Engineer: How does a small helical protein grip a site where exposed leucines and a proline lie among arginines, lysines and a few acidic side chains? It has to cover the nonpolar surface while accommodating the charges. The target is the PqqA binding protein from Alphaproteobacteria.

Target sequence: MRCALVPARRALLCLCVAGHDPAGRLRAGNRRVTTESAVPAFRRGAKFRFDAVRDAWVLLAPEKLFMPDEIAVEILKLIDGTRSIDAIVDDLAARFEAPRDMIATDVVAALEDLATRGTLTLAEPS

Starting minibinder: SVVDFVLDNIQKLNDPEIRREAKEKIRKELSIEEARELKGYAKVLPQIPDWVREEVEEKLRSS

Backbone model:
Amino acid sequence: MRCALVPARRALLCLCVAGHDPAGRLRAGNRRVTTESAVPAFRRGAKFRFDAVRDAWVLLAPEKLFMPDEIAVEILKLIDGTRSIDAIVDDLAARFEAPRDMIATDVVAALEDLATRGTLTLAEPS
Amino acid sequence: SVVDFVLDNIQKLNDPEIRREAKEKIRKELSIEEARELKGYAKVLPQIPDWVREEVEEKLRSS
């Protein structure tokens, strides 16, 4: 879908909210606590894939398309339905030479946002 | 899955060989739930040609 090329009549609000509030994902406001033991998994119908027309990774859902930023793309590449947030953060910390606590904050915020948008689940282990 | 085949070949769906194979998979293997998903993807992916949407809608009518 060329949401950015079409005056995004039906998708503009989704893209604006997702792309318009990067500070919101970094605000670290008090949200529901998501522990690092949670396991993200894509919901049925959500597809994380490269879109050649947009030359970008997209998160595709029925009737919706989300454009993750560069950091969210790296997080989404690690979602396999079995890997915990803890494991995702460890992987990124080993690769990006950033403080682990900063990476954890960013990962949790990004995953909570995507879960709120209905594209993934965050299951806590029993 | 049939949905993955369509999406993975999205730039080639008008090639005669790919179109024939995709039509066969849609008609024989696509579940009703997958058909609803693919119909939804077509609304945000203009690269999906009209013939795909038509095949999916026919599948939904016959369910």

Analyst: All structures and outcomes here are computed, so experiments might tell a different story. From the binder's first helix, D4 and D8 pair with target K47 and R49, and L7 rests against both and target L60. From its third helix, E33 and E37 pair with target R44, while Y41 lies across target G45, L60, A61 and P62. This design is our first baseline.

Engineer: What happens with L to V at position 7 and E to G at position 34 of the binder?

Analyst: The pair is expected to hurt badly. L7 touches three target residues, whereas E34 only grazes target R44, and the mutant has no reliable placement. Valine's shorter reach and glycine's tendency to loosen a helix could both contribute.

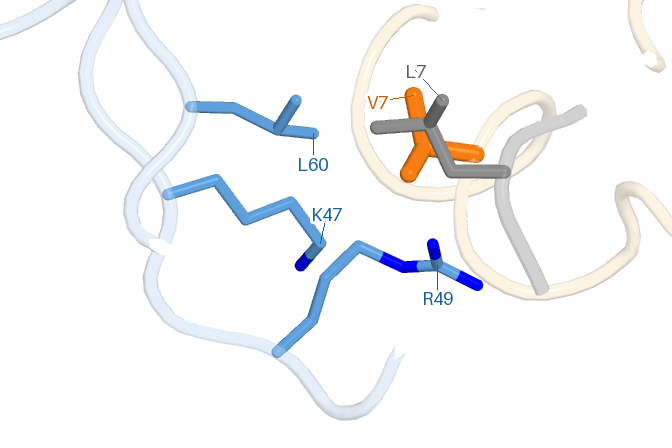
L to V at position 7, with the old side chain gray, the new one orange, and target K47, R49 and L60 blue. Throughout, dashed lines are the polar contacts of just the one model drawn; the text counts only contacts that most of the models share.

Engineer: And E to D at position 37 with K to V at position 39?

Analyst: This is expected to help, and both substitutions enter the baseline. The shorter acid keeps its salt bridge to target R44 and its contact with P62, but leaves G45. Position 39 has no lasting target contact either way, and binder D8 loses its bridge to target R49. These contacts don't explain the gain.

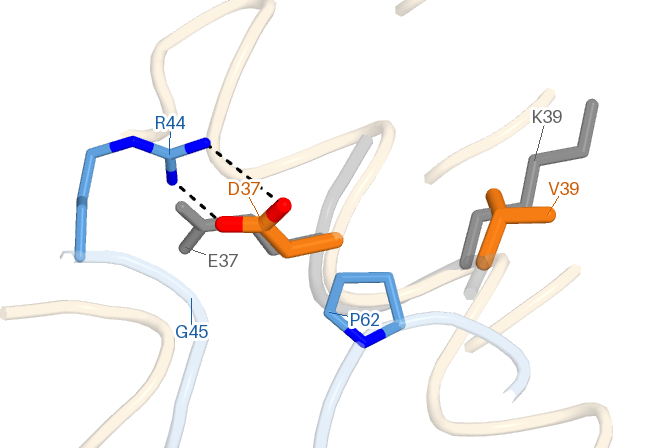
E to D at position 37 and K to V at position 39, with target R44, G45 and P62.

Engineer: What about L to H at position 7 and Y to W at position 41?

Analyst: They are expected to hurt greatly, and no dependable complex emerges. Histidine brings polarity where leucine covers target L60, and tryptophan enlarges a residue that hydrogen-bonds to the backbone of target G45. Either might disturb the fit.

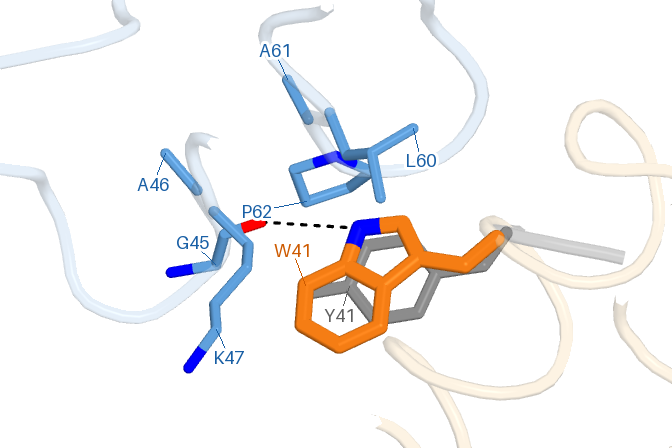
Y to W at position 41, with target G45, L60, A61 and P62.

Engineer: Take L to E at position 7 with V to Y at position 44.

Analyst: That is expected to hurt severely, leaving the binding geometry uncertain. Glutamate would put a charge beside target L60, and tyrosine may crowd the space where valine meets target E63, K64 and L65.

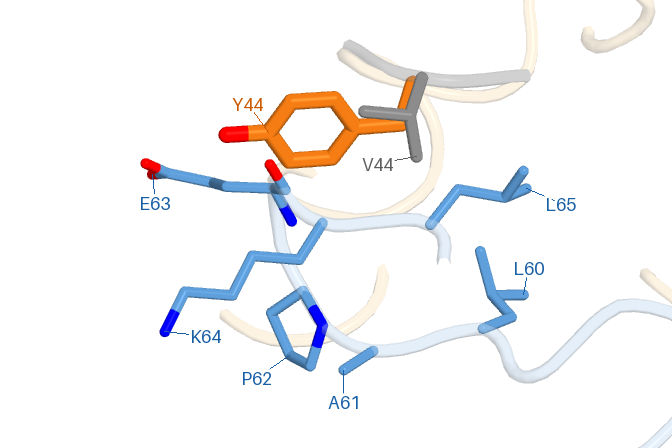
V to Y at position 44, overlaid on the baseline pose, with target E63, K64 and L65.

Engineer: How about D to S at position 37 and Y to T at position 41?

Analyst: These are expected to hurt a great deal. The mutant cannot be placed with confidence, plausibly because serine lacks the charge that pairs with target R44 and threonine cannot span target G45 and L60 as the ring does.

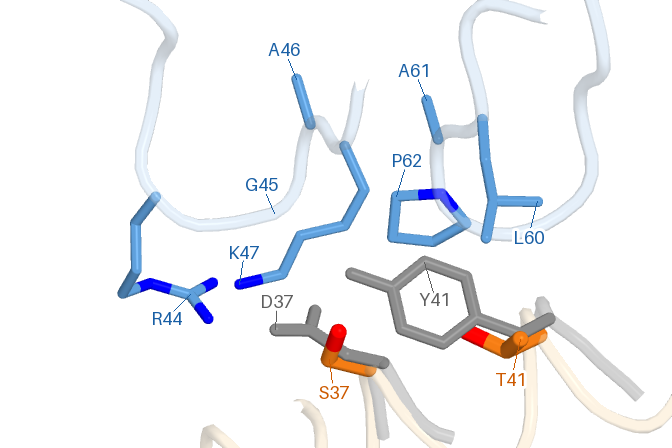
Y to T at position 41 and D to S at position 37, overlaid on the baseline pose, with target R44, G45, L60 and P62.

Engineer: What of L to F at position 7 with E to D at position 33?

Analyst: The combination is expected to hurt. Phenylalanine touches target K47, R49 and L60, but the backbone hydrogen bond to R49 goes, and D33 meets target R44 without a salt bridge. Binder G40 also loses its backbone hydrogen bond to target E63, so the bulkier ring may be shifting the binder.

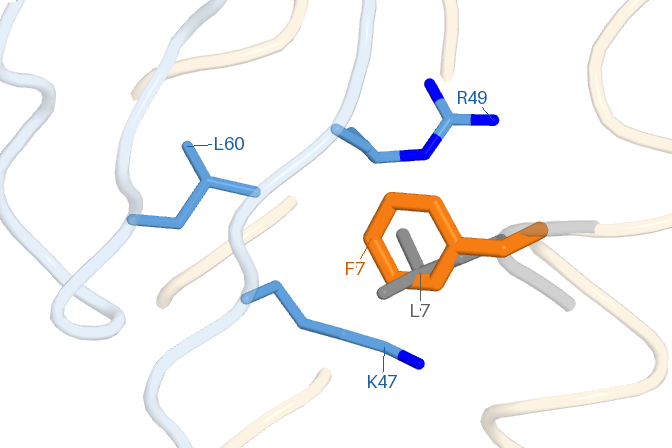
L to F at position 7, with target K47, R49 and L60.

Engineer: And Y to L at position 41 with Q to F at position 47?

Analyst: This mutant is expected to hurt binding sharply, and its placement is unresolved. Binder Q47, in a loop, hydrogen-bonds to target D51 and touches V53. Neither new side chain can hydrogen-bond, so the links to target G45 and D51 probably both go.

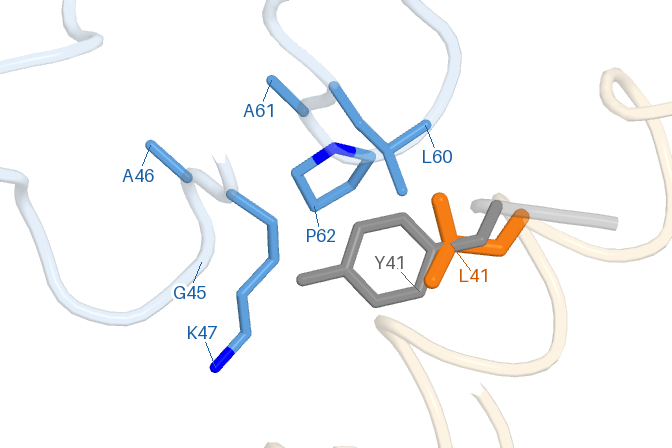
Y to L at position 41, overlaid on the baseline pose, with target G45, L60 and P62.

Engineer: Suppose Y to W at position 41 comes with Q to E at position 47.

Analyst: Little change is expected, so the baseline stays. Tryptophan keeps the hydrogen bond to target G45 and trades target P62 for K47. Binder E47 exchanges the bond to target D51 for a salt bridge with R54. Tryptophan can evidently fit, though a cost at one position could mask a gain at the other.

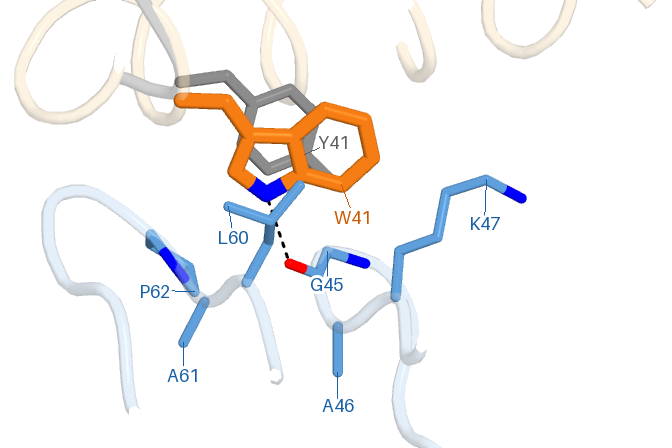
Y to W at position 41, with target G45, K47, L60 and P62.

Engineer: What about E to D at position 33 with Q to E at position 47?

Analyst: Together they are expected to help greatly, and both join the baseline. Binder E47 bridges to target R54 while still touching V53, and D33 touches target R44 without its former bridge. Binder V3 and Q11 now reach target K47 and V53 respectively, and D8 regains target R49, though L7 loses its backbone bond there. An acid plausibly suits the arginine beside the loop, but neither substitution appears alone.

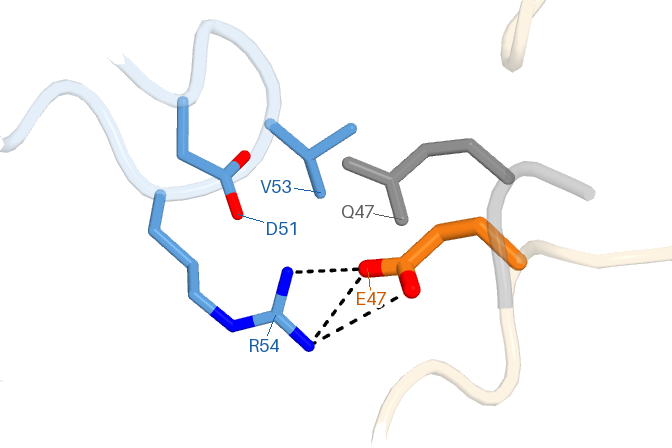
Q to E at position 47, with target D51, V53 and R54.

Engineer: Then D to E at position 33 and Y to L at position 41?

Analyst: They are expected to hurt badly, even though the bridge from position 33 to target R44 returns. Leucine touches target L60 and P62 and makes a backbone bond to P62, but loses the bond to G45. Binder G40 also lets go of target E63. Nonpolar contact alone seems a poor replacement for a ring that can donate a hydrogen bond.

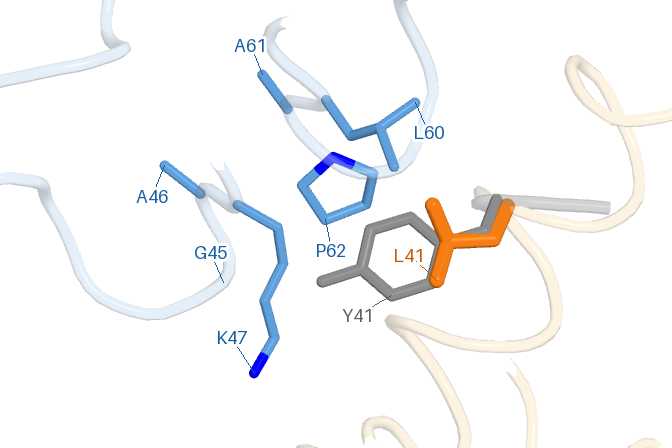
Y to L at position 41, with target G45, L60, A61 and P62.

Engineer: How do G to R at position 40 and Y to E at position 41 fare?

Analyst: They are expected to hurt severely, with no trustworthy arrangement of the two chains. Glycine probably permits the close backbone approach to target E63, which arginine could obstruct. Glutamate would replace a ring with a charge over a largely nonpolar patch.

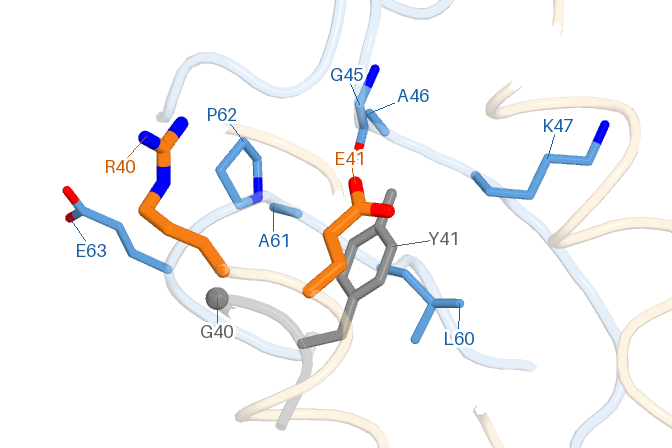
Y to E at position 41 and G to R at position 40, with target G45, L60, P62 and E63.

Engineer: And Q to D at position 11 with D to E at position 37?

Analyst: This pairing is expected to hurt. Position 11, in a binder loop, loses target V53, while E37 keeps the bridge to target R44 and adds contact with G45. The lost loop contact may matter, and the result also fits the earlier hint that the shorter acid suits position 37.

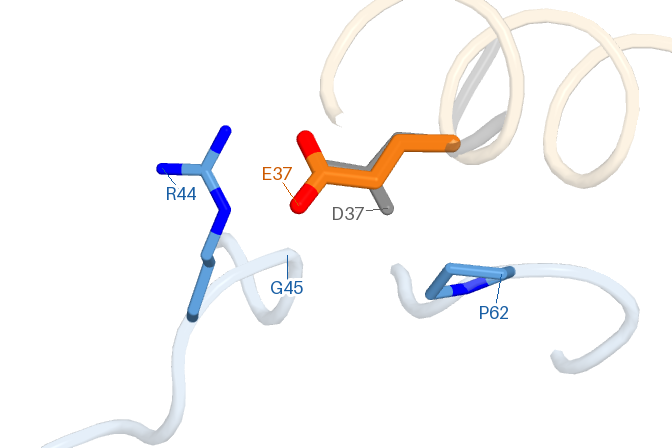
D to E at position 37, with target R44, G45 and P62.

Engineer: What follows from D to Q at position 37 and K to Y at position 43?

Analyst: These substitutions are expected to hurt. Glutamine touches target G45 instead of R44 and P62, and tyrosine stays against target E63 without lysine's salt bridge. Binder D33 picks up a bridge to target R44, apparently too little to replace the lost charge pairs.

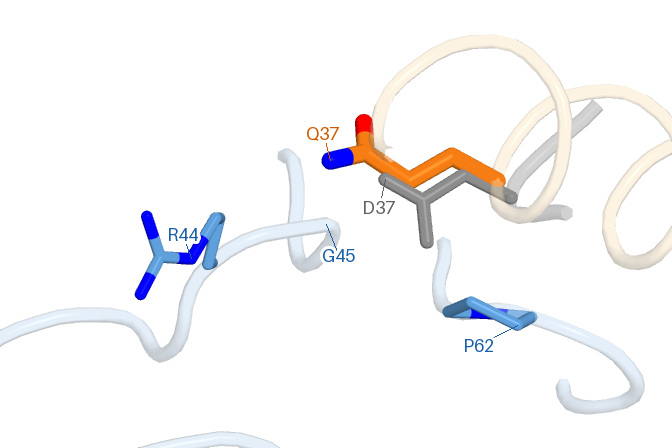
D to Q at position 37, with target R44, G45 and P62.

Engineer: Consider D to L at position 37 with V to I at position 44.

Analyst: That is expected to hurt greatly. Isoleucine keeps valine's contacts and adds target L60, while leucine gives up target R44 and P62 for G45. Losing the acid is a likely cause, although crowding by isoleucine remains possible.

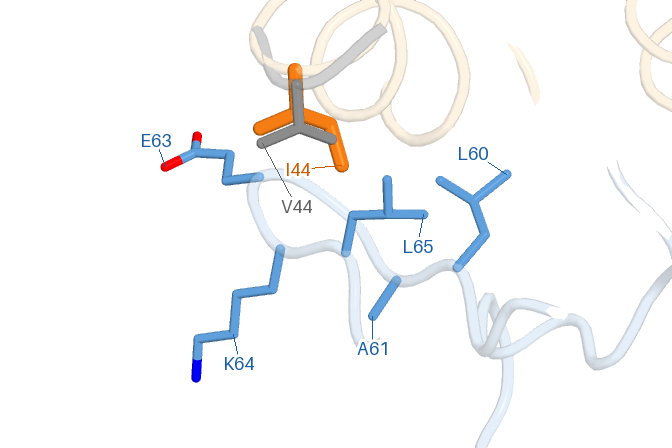
V to I at position 44, with target L60, E63, K64 and L65.

Engineer: What about V to W at position 44 and L to Q at position 45?

Analyst: The two are expected to hurt heavily, and the mutant finds no convincing position. Tryptophan may be too large for valine's place beside target L65, and glutamine would make the loop's contact with target L60 polar.

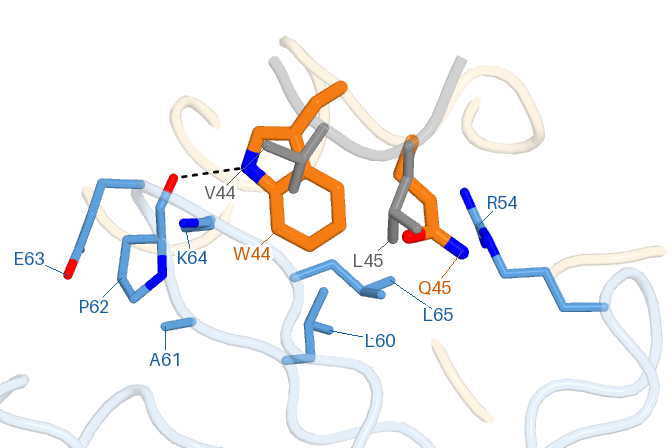
V to W at position 44 and L to Q at position 45, with target L60, E63, K64 and L65.

Engineer: And L to E at position 7 with E to A at position 47?

Analyst: This is expected to hurt badly, with no reliable complex to inspect. Alanine cannot bridge to target R54. Glutamate might seem suited to target K47 and R49, but leucine probably serves to cover their hydrocarbon stems and L60.

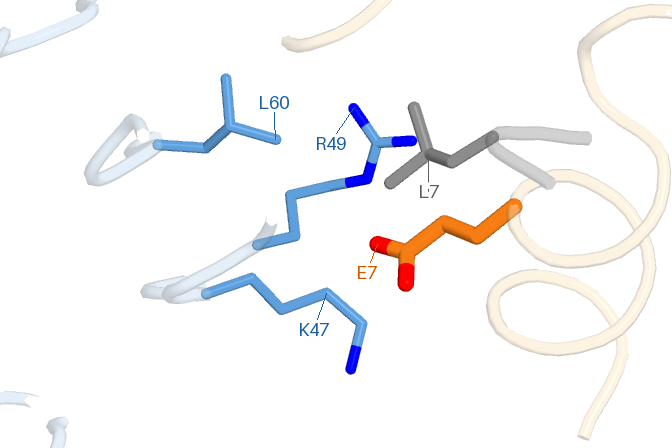
L to E at position 7, with target K47, R49 and L60.

Engineer: Which design comes out best overall?

Analyst: The one with E to D at positions 33 and 37, K to V at position 39 and Q to E at position 47. Relative to the start, these are together expected to help greatly, and the interface is predicted with confidence.

Final sequence: SVVDFVLDNIQKLNDPEIRREAKEKIRKELSIDEARDLVGYAKVLPEIPDWVREEVEEKLRSS

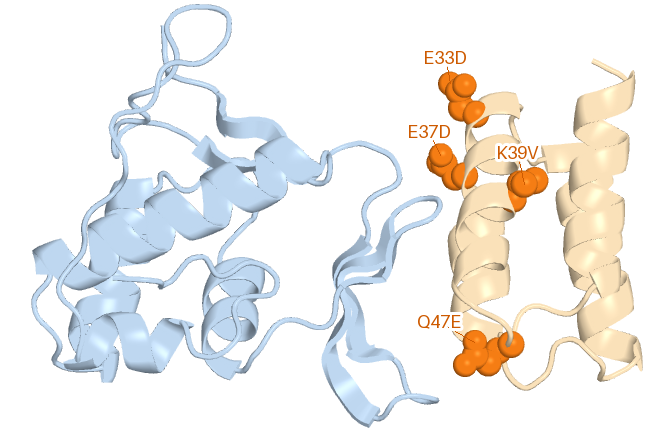
The final complex, with the target pale blue, the binder pale orange and the side chains that differ from the start as orange spheres.

Engineer: So what does this target want from a binder?

Analyst: The predictions favor a nonpolar center, with binder L7 and L45 on target L60 and a compact V44 beside target L65. Position 41 suits an aromatic ring that hydrogen-bonds to target G45, namely tyrosine or possibly tryptophan, next to a glycine at 40 whose backbone meets target E63.

Around that center they favor matched charges: binder D37 with target R44, binder E47 with target R54, and binder K43 with target E63. Binder D4 and D8 also pair with target K47 and R49, though neither is varied. Since the substitutions come in pairs, individual preferences remain inferences, but the predictions argue against replacing L7, removing the acid at 37, putting a nonaromatic residue at 41 or placing a large ring at 44.